# A nanobody interface on a Rhodobacterales PIN domain protein

Target, a PIN domain-containing protein from Rhodobacterales: MKAVLDACVLYPTVLREILQGAAAAGLYDPVFSERILREWVLATAKLGADAPATAVGEAATLRAAFPRALTRERPEIEARLLLPDPNDVHVLATAIASGADAIVTFNAQDFPGHVLAAEGIARKPEILFRPPDEGL

Starting nanobody (VHH): EVQLQESGGGLVQAGGSLRLSCAASGRTFSIVEIGWFRQAPGKEREFVAEIFKNGVTTYYADSVKGRFTISRDNAKNTVYLQMNSLKPEDTAVYYCAALEWGAKGFNYWGQGTQVTVSS

A model of the two together, with the target as the first chain:
Amino acid sequence: MKAVLDACVLYPTVLREILQGAAAAGLYDPVFSERILREWVLATAKLGADAPATAVGEAATLRAAFPRALTRERPEIEARLLLPDPNDVHVLATAIASGADAIVTFNAQDFPGHVLAAEGIARKPEILFRPPDEGL
Amino acid sequence: EVQLQESGGGLVQAGGSLRLSCAASGRTFSIVEIGWFRQAPGKEREFVAEIFKNGVTTYYADSVKGRFTISRDNAKNTVYLQMNSLKPEDTAVYYCAALEWGAKGFNYWGQGTQVTVSS
């Protein structure tokens, strides 16, 4: 299974390490773009002045560990997509360009089911976690 | 398995209103979205509206925004489509559909209910 990692699942250190460990164990094939990594790094600025520099190093480690995961940004794909927040379009475009099966994100509502269904892409909160038997 | 039953279709004059219902039964715990689609004769089925299990997050096709409202009643396990200011272009068979967690598409469908809007 190939899955795009949204910046929101890379930002928390514990979750990122779990997702990295699962990928290293061969449980799934991770996908990301430079823009996803940049969004993660920029989000750490609120943690302190040195946090983005640390995140740059962590992103470099992630790239080095999974060289096949890096997918080129595709503005031509982005141009045809419509999502509730235009700033999420690049994540979906990365999934389409890489032939990903899923997007791993905390916010399923950012990627409406009718849009993802047209592209044959599932949503998953985490590749290792299933939803509870009862609702959201 | 999940079963979906639509009701509330019928004939209405342009400018009128209808309320469609979609009752869900069976193993519904894995359903994360329920939506409405429609198909006019000779046309492809098109998206109308969807609602997430949280009952708050909704999306609409541009052609129905401001006229249609989707809602859900968790106690009855039922989703509603309130259709106001109906136009002849809204004439179609309306289908309820459910999306299961982790599915690549809406994988449960109702049998459809006819909505006809006369001039």

The site on the target combines helical residues (A108, Q109, G113, H114, L116, A117), a strand (A122, R123, K124) and loop residues (P84, D101, P112, G120, I121, P125). Numbering is sequential along each chain and follows no antibody scheme. All structures and binding outcomes here are computed predictions, not measurements. Each variant makes one swap in the parent sequence, meaning the best binder design up to that point.

## Binder positions 59, 102 and 105

Y59M replaces a CDR2 tyrosine with flexible methionine. The tyrosine has no assignable partners, because the starting nanobody has no reliable placement on the target. Predicted affinity decreases relative to the parent sequence. The variant also lacks a settled position, so contacts cannot explain the loss, and Y59 stays.

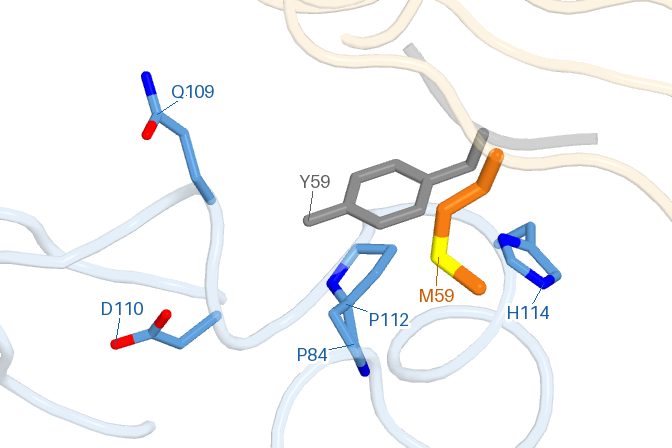
Y59M near target P84, P112 and H114, with the old side chain in gray, the new one in orange and target residues in blue. These views use one predicted model apiece and draw its polar contacts as dashes; the text counts only contacts that most of the models share.

G102F puts an aromatic ring on a CDR3 glycine whose partners are likewise undefined. For predicted binding, the swap is likely a wash. F102 rests against target K124 and P125, but this brings no net benefit and the glycine is retained.

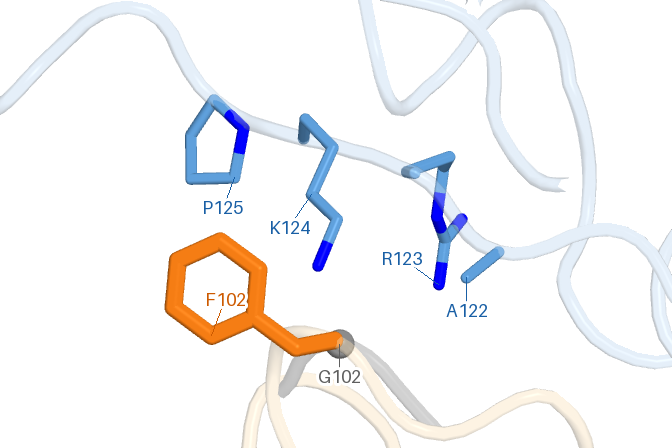
G102F with target A122, R123, K124 and P125.

G105M adds a long side chain to another CDR3 glycine, again with no established contacts. Against the target, this form is predicted to perform worse than the parent sequence. Its placement remains uncertain, leaving the cause open, and the swap is dropped.

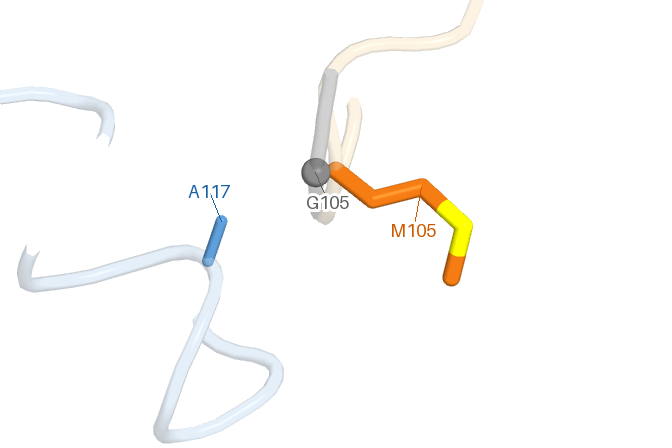
G105M beside target A117.

Y59F removes only the hydroxyl from the CDR2 tyrosine, still without defined partners. The computed verdict is improved binding. The nanobody now takes a definite position, with F59 against target P84, P112 and H114. Proline and histidine rings are good partners for an aromatic face, and the methionine result suggests that a ring matters here as well as low polarity. F59 enters the parent sequence.

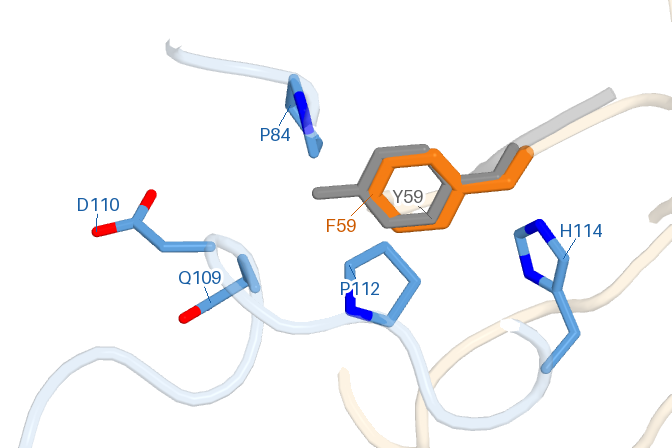
Y59F among target P84, Q109, D110, P112 and H114.

G105Y places a bulky ring where the binder's glycine now just grazes target A117. Modelled affinity falls with this swap. The complex loses its defined arrangement, which, alongside G105M, suggests limited room for large side chains. G105 remains.

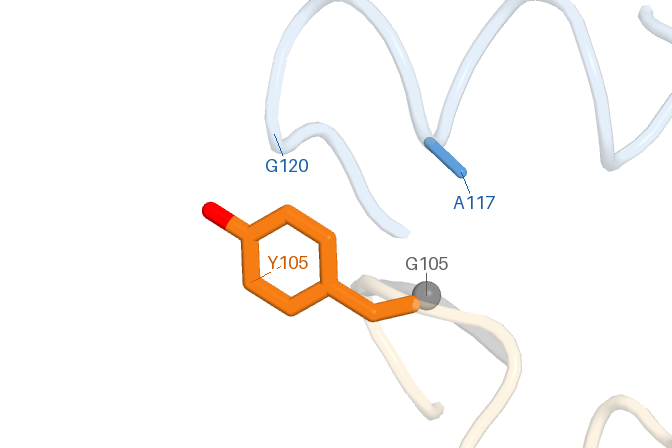
G105Y with target A117 and G120.

## CDR1 and CDR2 around target R123

V32D introduces an acid in CDR1, where valine makes only glancing contact with target R123. It is likely a large improvement in predicted binding. D32 forms a salt bridge with R123, and binder F52 comes to lie against the same arginine, while binder F59 loses target H114. Pairing the arginine's positive charge probably drives the gain, and D32 is carried forward.

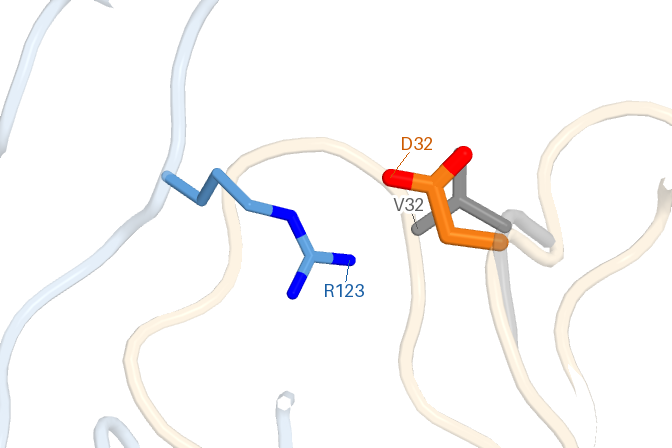
V32D beside target R123.

F52W enlarges the CDR2 ring that sits against target A108, Q109 and R123. The tryptophan form is expected to perform far worse than the parent sequence. It can no longer be placed reliably on the target, perhaps because the indole is too large for a space that accepts phenylalanine. F52 is kept.

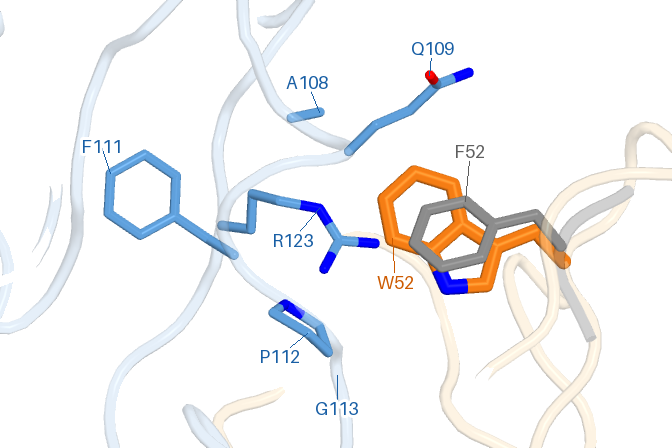
F52W among target A108, Q109, F111, P112, G113 and R123.

D32E lengthens the binder acid that pairs with target R123 by a methylene group. The verdict on predicted binding is no real change. E32 preserves the salt bridge, suggesting that charge counts for more than exact reach against a flexible arginine. The parent sequence keeps D32.

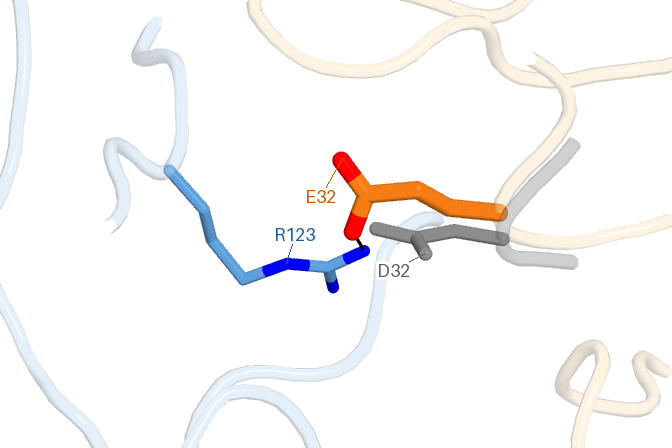
D32E beside target R123.

F52H puts a smaller, more polar ring in place of the phenylalanine touching target A108, Q109 and R123. Predicted affinity decreases sharply. H52 holds on to A108 alone, and new contacts from binder E50 and L99 to target G113 do not compensate. Taken with tryptophan, this implies that the position needs both the size and the nonpolar surface of phenylalanine, which stays.

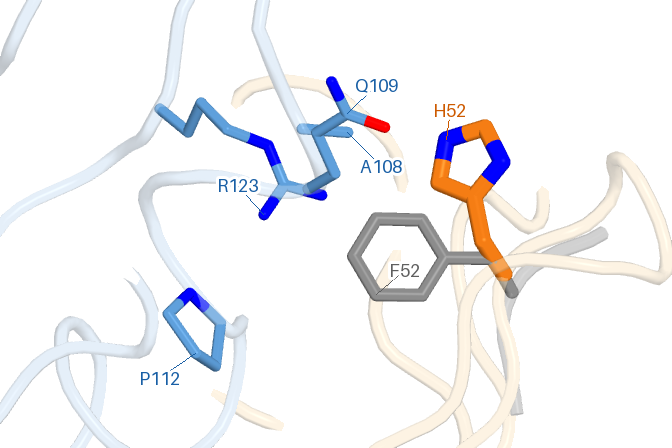
F52H with target A108, Q109, P112 and R123.

E33D shortens a CDR1 glutamate that forms a salt bridge with target R123 and a hydrogen bond to the backbone of target G113. The prediction makes this a likely wash. D33 keeps the salt bridge but gives up the hydrogen bond. Binder E50 shifts its packing from target H114 to G113, and binder W101 loses target P125. Charge again appears more important than length, and E33 is left in place.

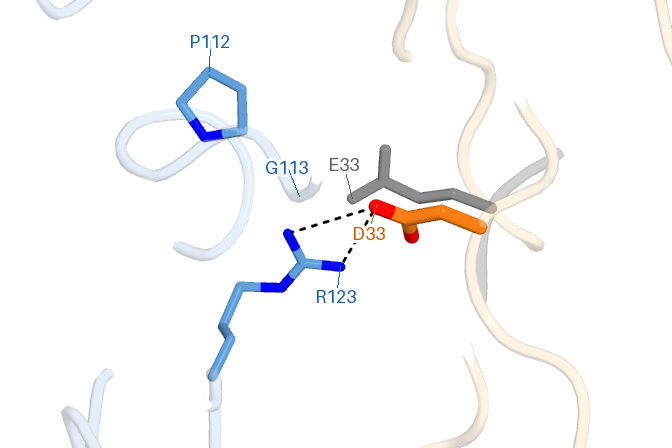
E33D with target P112, G113 and R123.

## The target surface around H114 and A117

G105T gives a small, branched side chain to the CDR3 glycine that skims target A117. This form is predicted to perform on a par with the parent sequence. T105 touches A117 just as lightly. Given the methionine and tyrosine results, the position seems to tolerate a modest side chain without profiting from it, and glycine is retained.

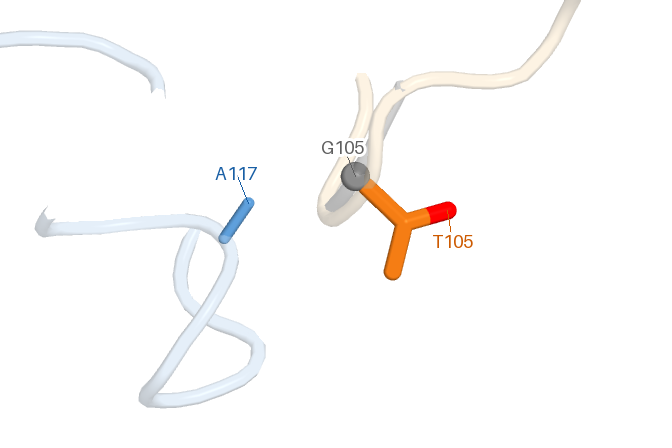
G105T beside target A117.

E50H replaces a CDR2 glutamate that hydrogen bonds to the backbone of target G113 and H114, and also bonds to and lies against the H114 side chain. The computed verdict is much weaker binding. No dependable arrangement of the complex remains. A carboxylate is well suited to accepting hydrogen bonds from neighboring backbone NH groups, a geometry that histidine probably cannot reproduce. E50 stays.

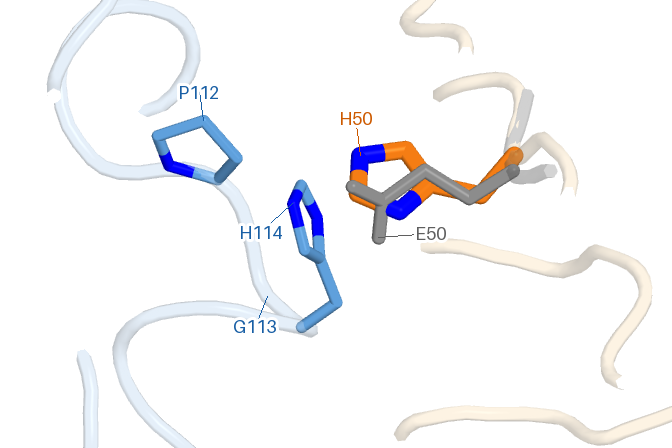
E50H with target P112, G113 and H114.

A103G removes the methyl group from a CDR3 alanine in faint contact with target I121 and A122. Modelled affinity drops below that of the parent sequence. G103 still brushes both residues, along with target R123, so the contacts do not explain the decline. Added loop flexibility is one possible cause, and the alanine is kept.

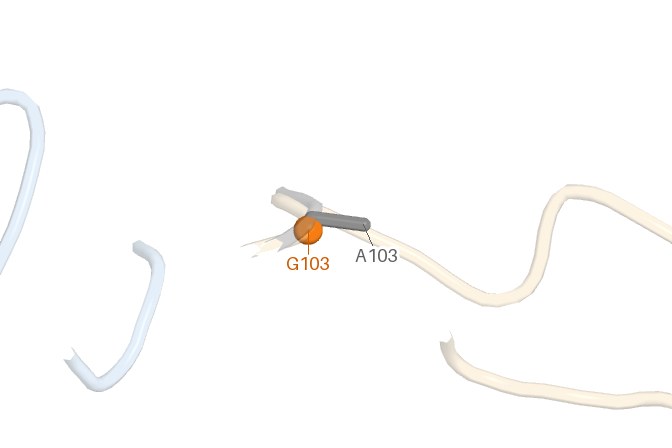
A103G, with no target residue close enough to be drawn.

F59L exchanges the CDR2 ring lying on target P84 and P112 for a branched aliphatic group. It is likely a setback for predicted binding. L59 reaches both prolines, but binder E50 loses its hydrogen bond to the target G113 backbone, and binder F52 parts from target R123. As with methionine, hydrophobicity alone seems insufficient, and the flat ring may help align the rest of CDR2. F59 remains.

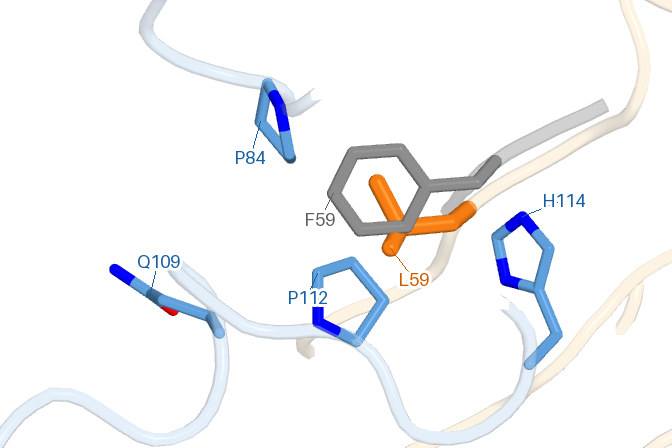
F59L among target P84, Q109, P112 and H114.

## Across the target from G113 to L128

D32I puts a hydrophobic side chain in place of the CDR1 aspartate paired with target R123. Against the target, the isoleucine form is expected to do far worse than the parent sequence. I32 only grazes the arginine, binder F52 loses its contact there, and binder E50 loses its bond to the target G113 backbone. Binder F59 and L99 gain contacts with target H114 and G113, respectively, without making up the difference. Valine, isoleucine and the two acids together point to a need for negative charge, and D32 is retained.

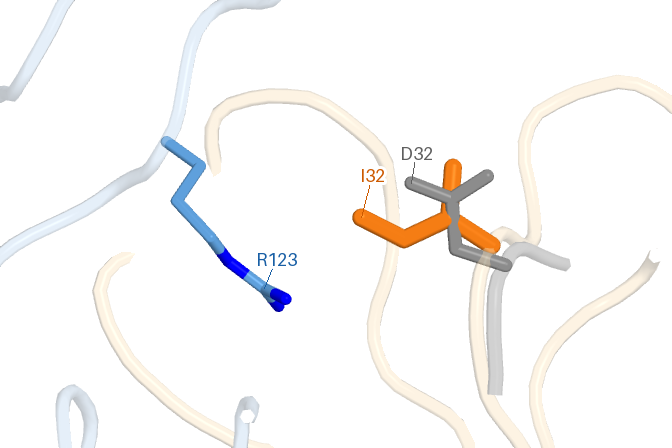
D32I beside target R123.

G102V adds a branched side chain to the CDR3 glycine that runs lightly along target A122, R123 and K124. The verdict is that predicted binding worsens greatly. V102 meets target L128 and binder F59 regains target H114, while binder F52 loses target R123 and binder K104 loses target G120. Branching next to the backbone may push the loop off the target strand. Phenylalanine is neutral here, but it lacks that branch and its comparison is with a parent sequence that has no settled position. G102 stays.

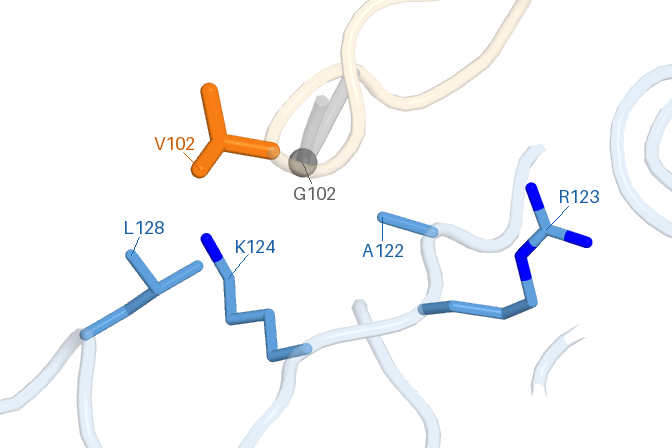
G102V with target A122, R123, K124 and L128.

E50N substitutes a shorter, neutral amide for the CDR2 glutamate that engages the backbone of target G113 and H114 and the H114 ring. Computed affinity decreases steeply. As with histidine, the nanobody's placement becomes uncertain. Polarity alone is apparently not enough, although these swaps do not separate glutamate's charge from its reach and shape. E50 is kept.

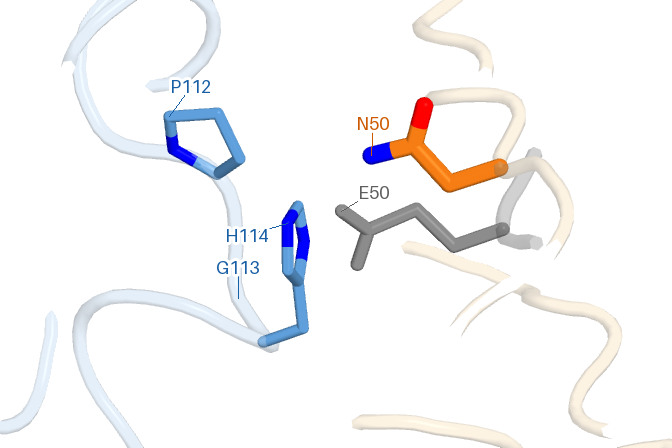
E50N with target P112, G113 and H114.

W101L trims a CDR3 tryptophan that lies against target P125 and L128. The swap is likely an improvement in predicted binding. L101 keeps P125 and lets go of L128, so added contact does not account for the gain. A smaller hydrophobic group may let CDR3 settle more easily along the target strand. L101 joins the parent sequence.

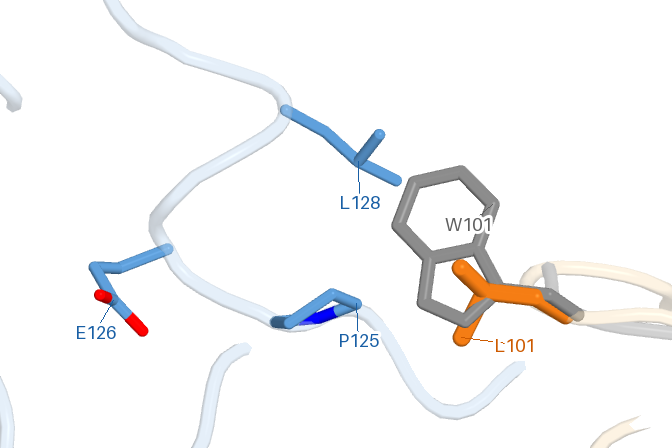
W101L with target P125, E126 and L128.

## The whole interface

The best design overall carries V32D, Y59F and W101L: EVQLQESGGGLVQAGGSLRLSCAASGRTFSIDEIGWFRQAPGKEREFVAEIFKNGVTTFYADSVKGRFTISRDNAKNTVYLQMNSLKPEDTAVYYCAALELGAKGFNYWGQGTQVTVSS

It is predicted to bind far better than the starting nanobody, and its modelled interface is well defined.

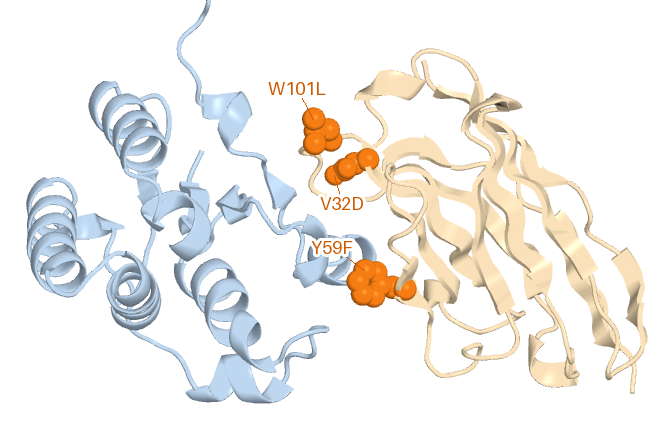
The final complex, with the target in pale blue, the binder in pale orange and the side chains changed by V32D, Y59F and W101L as orange spheres.

The predictions favor a binder that brings acids to target R123 and to the backbone at target G113 and H114. Binder positions 32 and 33 both pair with the arginine, and each accepts aspartate or glutamate when swapped singly. Position 50 favors glutamate for the backbone and the H114 side chain. Phenylalanine is preferred at binder position 52, against target A108, Q109 and R123, and at position 59, against target P84 and P112.

In CDR3, the predictions favor leucine at 101 against target P125, alanine at 103 and a small residue at 105. They also support keeping G102, whose backbone hydrogen bonds to target K124 in the final model. Binder K104 forms a salt bridge with target D101 and touches target G120, binder F106 covers target G113, H114 and A117, and the binder's framework residue F47 meets target H114. No variant tests these last three binder positions.

The changes to avoid, by the same predictions, are a hydrophobic residue at binder position 32, histidine or asparagine at 50, a larger or more polar ring at 52, and tyrosine or a nonaromatic side chain at 59. In CDR3, they disfavor valine at 102, glycine at 103 and bulk at 105.